Side-chain requirements for a nanobody against bacterial thioredoxin

The site on bacterial thioredoxin poses a mixed chemical problem. A binder must cover the aromatic ring of a tryptophan beside the active-site cysteines, find partners for exposed loop backbone, and accommodate nearby acidic residues. Everything said here about structures and binding is computed, not measured.

Target: MGNFATDVTDAAFESNVLGSDKPVLVDFWAEWCGPCRMIAPSVEAVAEEFKGRASFYKMNVDENPVVPDKFGIRGIPTLILFKGGVEQERIVGAVSREAIAKVVGKYAGTAEAAA

Starting nanobody: QVQLQESGGGLEQPGGSLRLSCATSGVFGSVYYWGWYRQAPGKQRELVATFLEDRPLKYADFVEGRFTISRDNAKNTVYLQMNGLRPEDTAVYYCHAGSEEREEPIFALYWGQGTQVTVSS

Numbering is sequential along each chain. Initially, the binder's CDR3 loop hydrogen-bonds to the backbone of target Arg74 and Ile76, all three CDRs touch target Trp32, and the framework rests on target Pro65 and Val66. Each variant is built on and compared with the template, the best design so far.

(1) I106L replaces a CDR3 isoleucine lying against target Ile76, Val92 and Gly93. The variant is predicted to bind about as well as the template, which is retained. Leucine keeps these contacts and adds target Gly75, while binder Pro105 gains a backbone hydrogen bond to target Ala94. The patch apparently accepts either isomer.

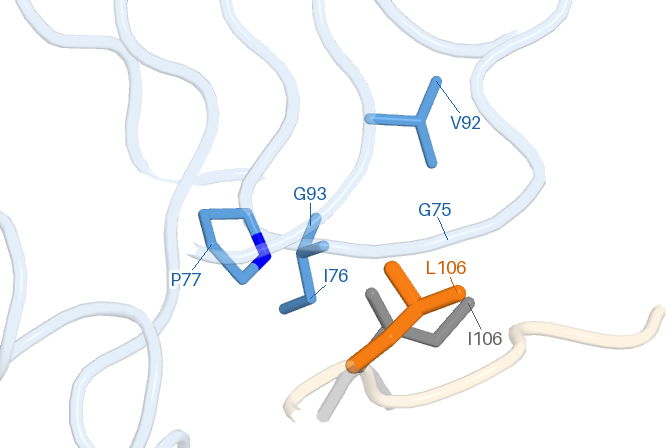
I106L beside target Ile76, Val92 and Gly93, with the old side chain gray, the new one orange and target residues blue. In every panel, a dashed line is a polar contact in that particular model; some don't hold up in repeat predictions, and the text doesn't count them.

(2) G98V and I106V alter two CDR3 residues, a glycine that grazes target Trp32 and the same isoleucine. Predicted engagement with the target fades, and both substitutions are dropped. Val98 packs against target Trp32, but binder Leu109 loses that contact, while the shorter Val106 gains target Gly75 and loses Val92. Either crowding at the tryptophan or reduced reach could be responsible.

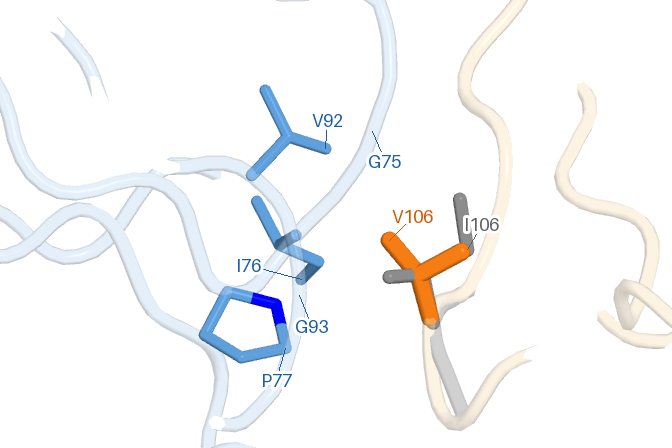
I106V beside target Gly75, Ile76, Val92 and Gly93.

(3) Y33G and G98Y move a tyrosine from CDR1 to CDR3. Binder Tyr33 touches target Trp32 and Asp62 and hydrogen-bonds to the latter, whereas Gly98 makes only marginal contact. The pair is predicted to reduce affinity and is discarded. Gly33 has no stable partner, and Tyr98 takes over the Trp32 packing and the hydrogen bond. Similar contacts made from another position do not seem to be equivalent.

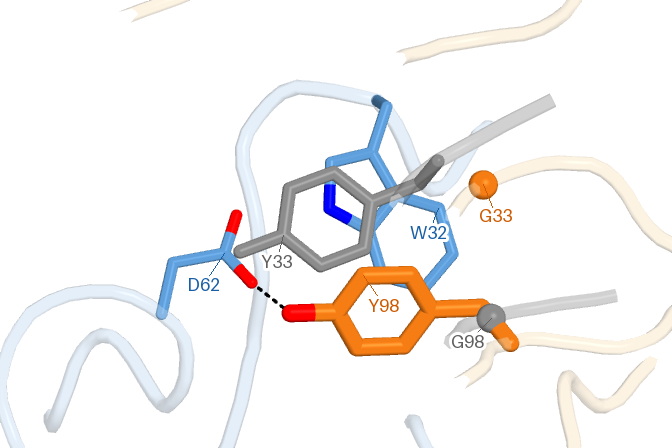
G98Y and Y33G with target Trp32 and Asp62.

(4) P105N and L109E both fall in CDR3. Pro105 skims target Pro35, Pro77, Gly93 and Ala94; Leu109 contacts target Trp32, Arg74 and Ile76 and makes a backbone hydrogen bond to Arg74. The variant is modelled as a far weaker binder and is rejected. No reliable binding geometry emerges. A carboxylate in leucine's largely nonpolar surroundings would be costly to strip of water, although this variant cannot separate the two substitutions.

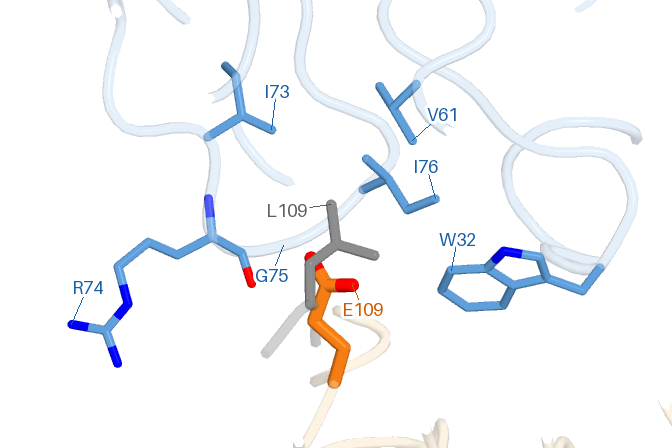
L109E among target Trp32, Val61, Arg74 and Ile76.

(5) P105N alone replaces the loosely contacting proline. Predicted engagement intensifies, and this variant becomes the template. Asn105 packs against target Ala94 and hydrogen-bonds to it through the backbone; binder Ile106 gains target Gly75, while Phe107 loses target Cys33. Removing the proline ring frees a backbone NH and may let the loop settle more favorably. The result also implicates L109E in variant 4.

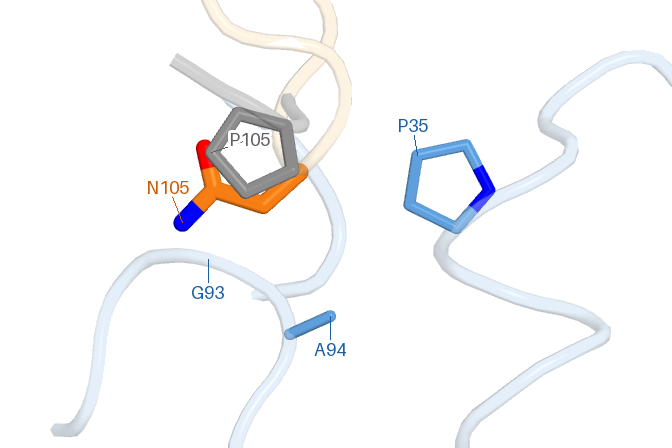
P105N beside target Pro35, Gly93 and Ala94.

(6) Y33H, L52F and I106V change the tyrosine bonded to target Asp62, a CDR2 leucine on target Trp32, and the isoleucine on target Gly75, Val92 and Gly93. The set is predicted to be affinity-neutral, so the template stands. His33 hydrogen-bonds to both Trp32 and Asp62, Phe52 stays on Trp32, and Val106 trades Val92 for Ile76. Histidine plausibly preserves tyrosine's polar role, though gains and losses may cancel.

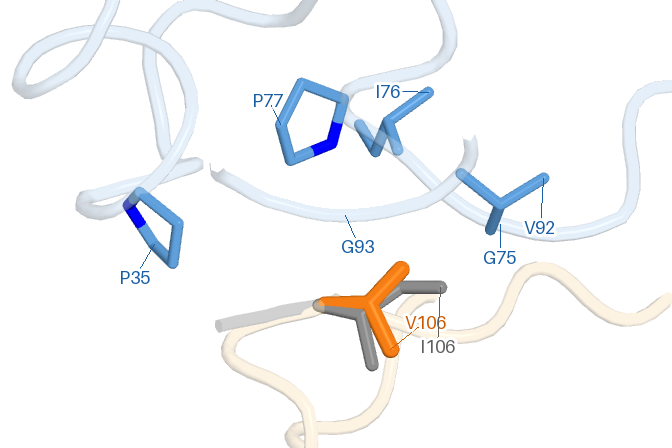
I106V among target Gly75, Ile76, Val92 and Gly93.

(7) Y33W, A108T and L109F enlarge the Asp62-bonded tyrosine, a CDR3 alanine that brushes target Arg74 and Gly75, and the leucine on target Trp32, Arg74 and Ile76. The variant is a weaker predicted binder and is set aside. Trp33 keeps its packing but loses the hydrogen bond, and Thr108 remains peripheral. Phe109 retains the backbone bond but packs on target Val61 instead of Arg74. The lost polar contact or the extra bulk may explain the decline.

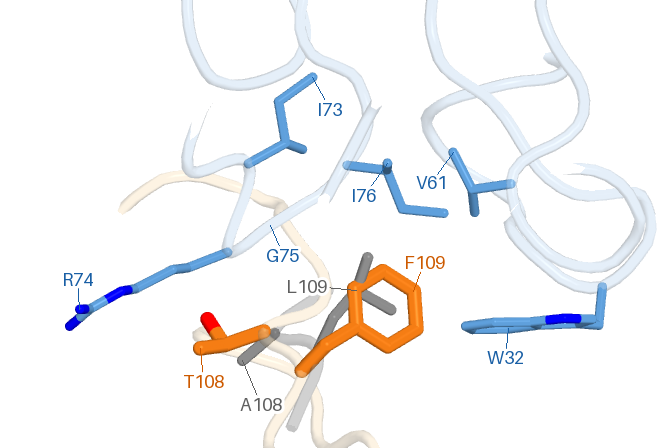
L109F and A108T near target Trp32, Val61, Arg74 and Ile76.

(8) Y33F, F107I and L109G remove the hydroxyl bonded to target Asp62, the CDR3 ring on target Trp32 and Pro35, and the leucine side chain on target Trp32, Arg74 and Ile76. Predicted engagement fades sharply, and none is kept. The complex cannot be modelled with confidence. Residues 107 and 109 supply the backbone bonds to target Ile76 and Arg74, so weakening their packing may destabilize that pairing, but no single cause is isolated.

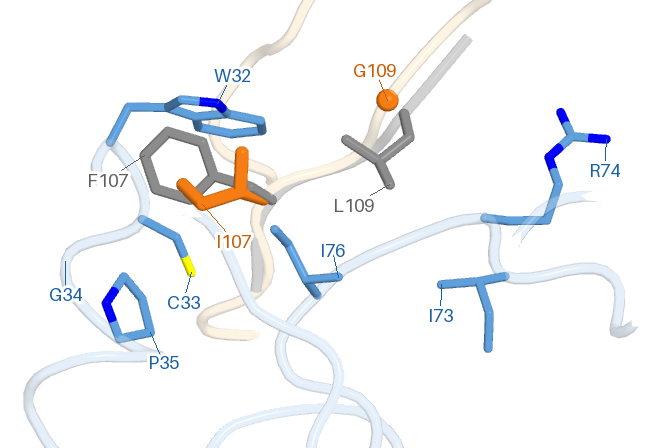
F107I and L109G near target Trp32, Pro35, Arg74 and Ile76.

(9) Y33N, N105F and L109W replace binder residues that hydrogen-bond to target Asp62, Ala94 and Arg74, respectively. The combination is predicted to reduce affinity greatly and is rejected. All three bonds disappear. Asn33 touches only target Trp32, Phe105 grazes target Pro35 and Ile76, and Trp109 spreads over target Ile73 through Ile76. The large rings may displace CDR3 from its backbone partners.

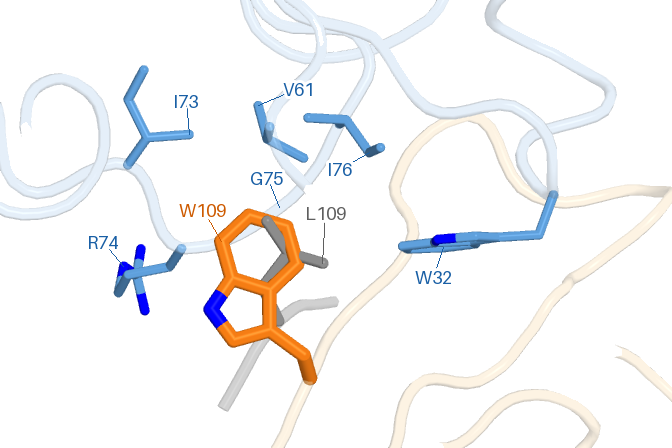
L109W among target Trp32, Ile73, Arg74, Gly75 and Ile76.

(10) L52P, R55F and E101D change the leucine on target Trp32, along with a CDR2 arginine and a CDR3 glutamate that lack stable contacts. The variant is a stronger predicted binder and becomes the template. Pro52 stays on Trp32, Phe55 packs against target Glu31 and Trp32, and binder Tyr32 also reaches the tryptophan; Asp101 remains unengaged. Binder Asn105 loses its backbone bond and gains target Pro35, while Ile106 swaps target Gly75 for Ile76. Fuller burial of Trp32 is a plausible explanation for the combined gain.

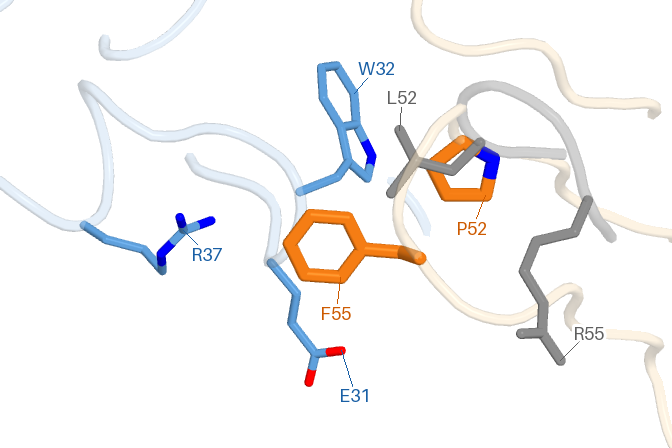
R55F and L52P with target Glu31, Trp32 and Arg37, the old binder superimposed on the new pose.

(11) G98A and S99I alter adjacent CDR3 residues, neither of which has a persistent target contact in this template. Predicted engagement intensifies, and both are carried forward. Ala98 packs against target Trp32, binder Leu109 loses that contact, and Ile99 finds no steady partner. A methyl group may fit where valine and tyrosine are too large, or Ile99 may shape the loop. Since Leu109 also leaves Trp32 in variant 2, that loss alone does not appear decisive.

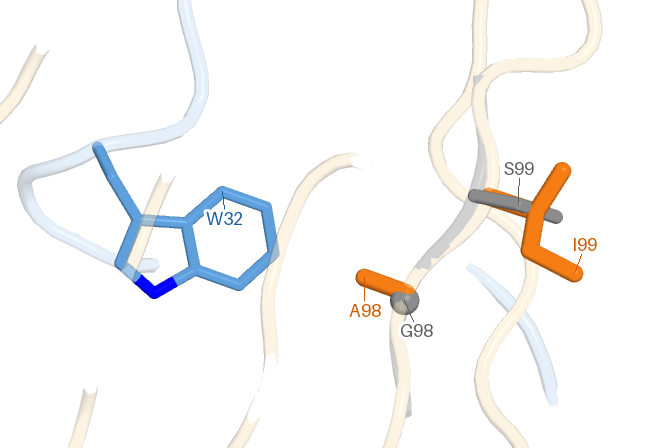
G98A and S99I with target Trp32.

(12) L57K, E104R and I106L replace a noncontacting CDR2 leucine, a CDR3 glutamate that skims target Gly93, and the isoleucine now on target Ile76 and Val92. The set is predicted to enhance affinity and is adopted. Lys57 makes no stable contact, Arg104 grazes target Val92, Gly93 and Ala94, and Leu106 packs on Val92 and Gly93. Binder Asn105 leaves target Pro35 and recovers its Ala94 backbone bond. Better loop seating or added positive charge near an acidic target could contribute; I106L alone is neutral on the starting design.

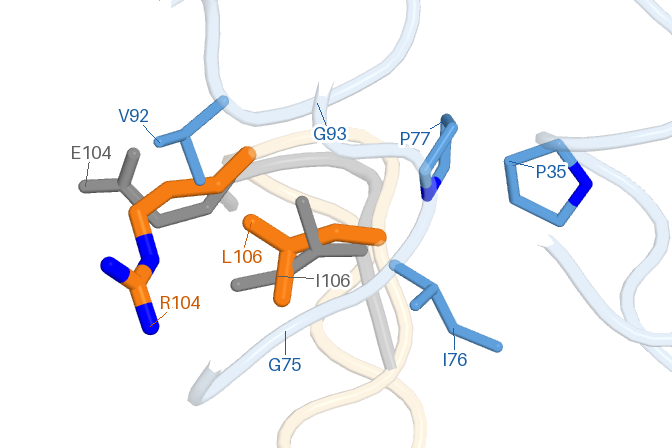
I106L and E104R near target Ile76, Val92 and Gly93.

(13) P52T and F55L change the CDR2 proline on target Trp32 and the phenylalanine on target Glu31 and Trp32. The variant is modelled as a much weaker binder and is discarded. Both new residues touch Trp32, but the Glu31 contact is lost. Proline's rigidity, the broad aromatic face, or both may be needed to seat this loop.

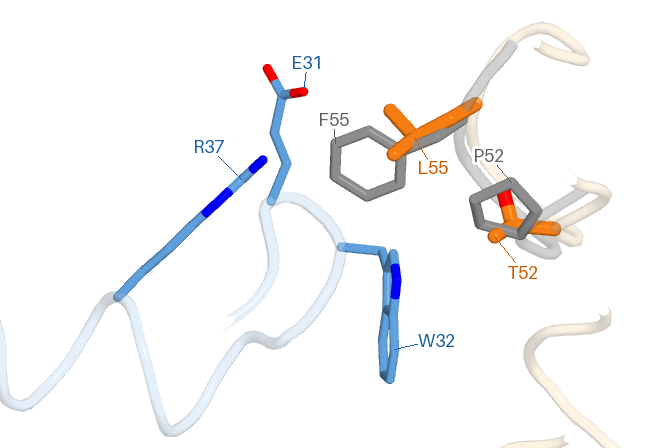
F55L and P52T with target Glu31, Trp32 and Arg37.

(14) P52I, N105M and L106M replace that proline, the asparagine bonded to target Ala94, and the leucine on target Val92 and Gly93. Predicted engagement fades steeply, leaving the template unchanged. Ile52 touches target Trp32, but binder Phe55 loses target Glu31. Met105 keeps the backbone bond and adds target Met38, while Met106 retains only Val92. The repeated loss of Glu31 suggests that Pro52 helps position residue 55, although the methionines may also contribute.

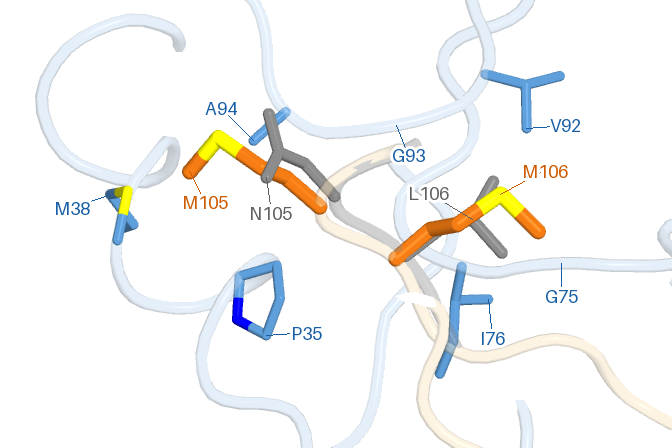
L106M and N105M near target Met38, Val92, Gly93 and Ala94.

(15) F55W and F107M replace two phenylalanines, one on target Glu31 and Trp32, the other on target Trp32, Cys33 and Pro35. The pair is predicted to be affinity-neutral and is not adopted. Trp55 keeps its contacts and adds target Arg37; Met107 preserves the packing and the backbone bond to target Ile76. Position 107 therefore seems to need nonpolar bulk more than aromaticity.

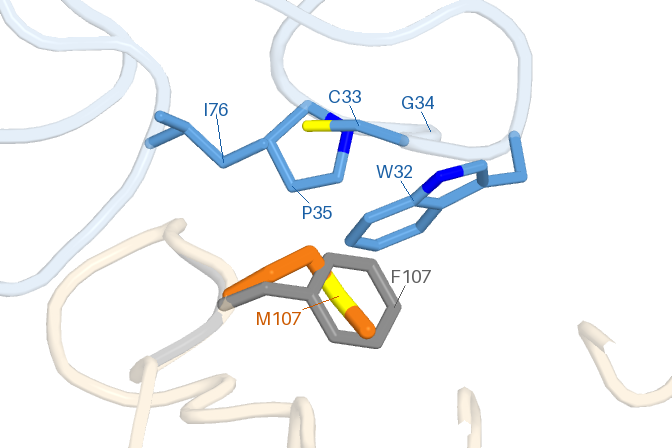
F107M beside target Trp32, Cys33, Pro35 and Ile76.

(16) Y32F, F55A and L106I alter the CDR1 tyrosine on target Trp32, the phenylalanine on target Glu31 and Trp32, and the leucine on target Val92 and Gly93. The variant is a weaker predicted binder and is dropped. Phe32 maintains its packing, Ala55 loses contact, and Ile106 trades Gly93 for Ile76. Binder Asn105 gains target Pro35 but loses its backbone bond. Both the missing CDR2 ring and the altered CDR3 contacts are plausible causes.

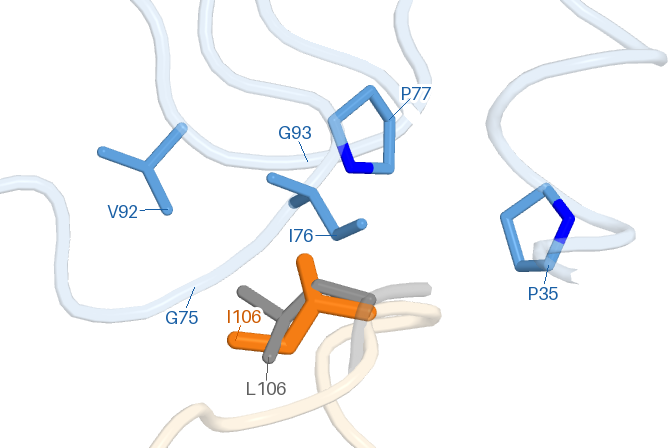
L106I among target Ile76, Val92 and Gly93.

(17) Y32T and L106V shorten the tyrosine on target Trp32 and the leucine on target Val92 and Gly93. Predicted engagement fades, and the template is retained. Thr32 makes no lasting contact, and Val106 touches target Ile76 and Gly93 but not Val92. Since valine at 106 is tolerated in variant 6, the missing ring at binder position 32 may account for part of the loss.

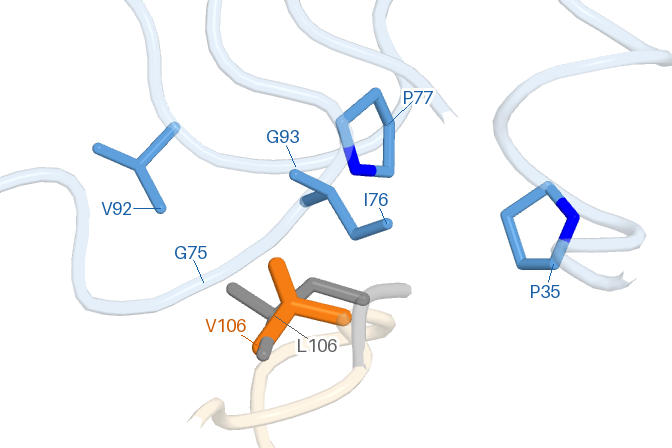
L106V among target Ile76, Val92 and Gly93.

The best design overall is variant 12, which carries L52P, R55F, L57K, G98A, S99I, E101D, E104R, P105N and I106L. It is predicted to bind far better than the starting nanobody, with a confidently modelled interface.

Final nanobody: QVQLQESGGGLEQPGGSLRLSCATSGVFGSVYYWGWYRQAPGKQRELVATFPEDFPKKYADFVEGRFTISRDNAKNTVYLQMNGLRPEDTAVYYCHAAIEDRERNLFALYWGQGTQVTVSS

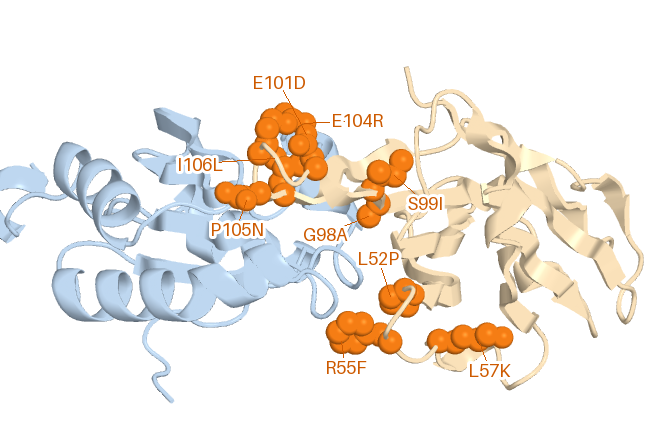
The final complex, with the target pale blue, the binder pale orange and side chains that differ from the start as orange spheres.

The predictions favor a binder that surrounds target Trp32, with rings at binder positions 32 and 55, proline at 52, a small alanine at 98, and phenylalanine or methionine at 107. Position 33 suits a side chain that hydrogen-bonds to target Asp62, such as tyrosine or histidine. CDR3 pairs with the backbone of target Ala94, Ile76 and Arg74 through positions 105, 107 and 109, with asparagine favored at 105 and leucine at 106 and 109. Binder Tyr37, Gln44 and Arg45 cover target Asp62, Pro65 and Val66, and binder Lys58 forms a salt bridge with target Glu63, although these four are never varied.

The predictions disfavor an acid, glycine or large ring at 109, bulk at 98, loss of the rings at 32 or 55, threonine or isoleucine at 52, and loss of the hydrogen bond at 33. Most of these preferences are inferred from combined substitutions, and only P105N shows a predicted gain on its own.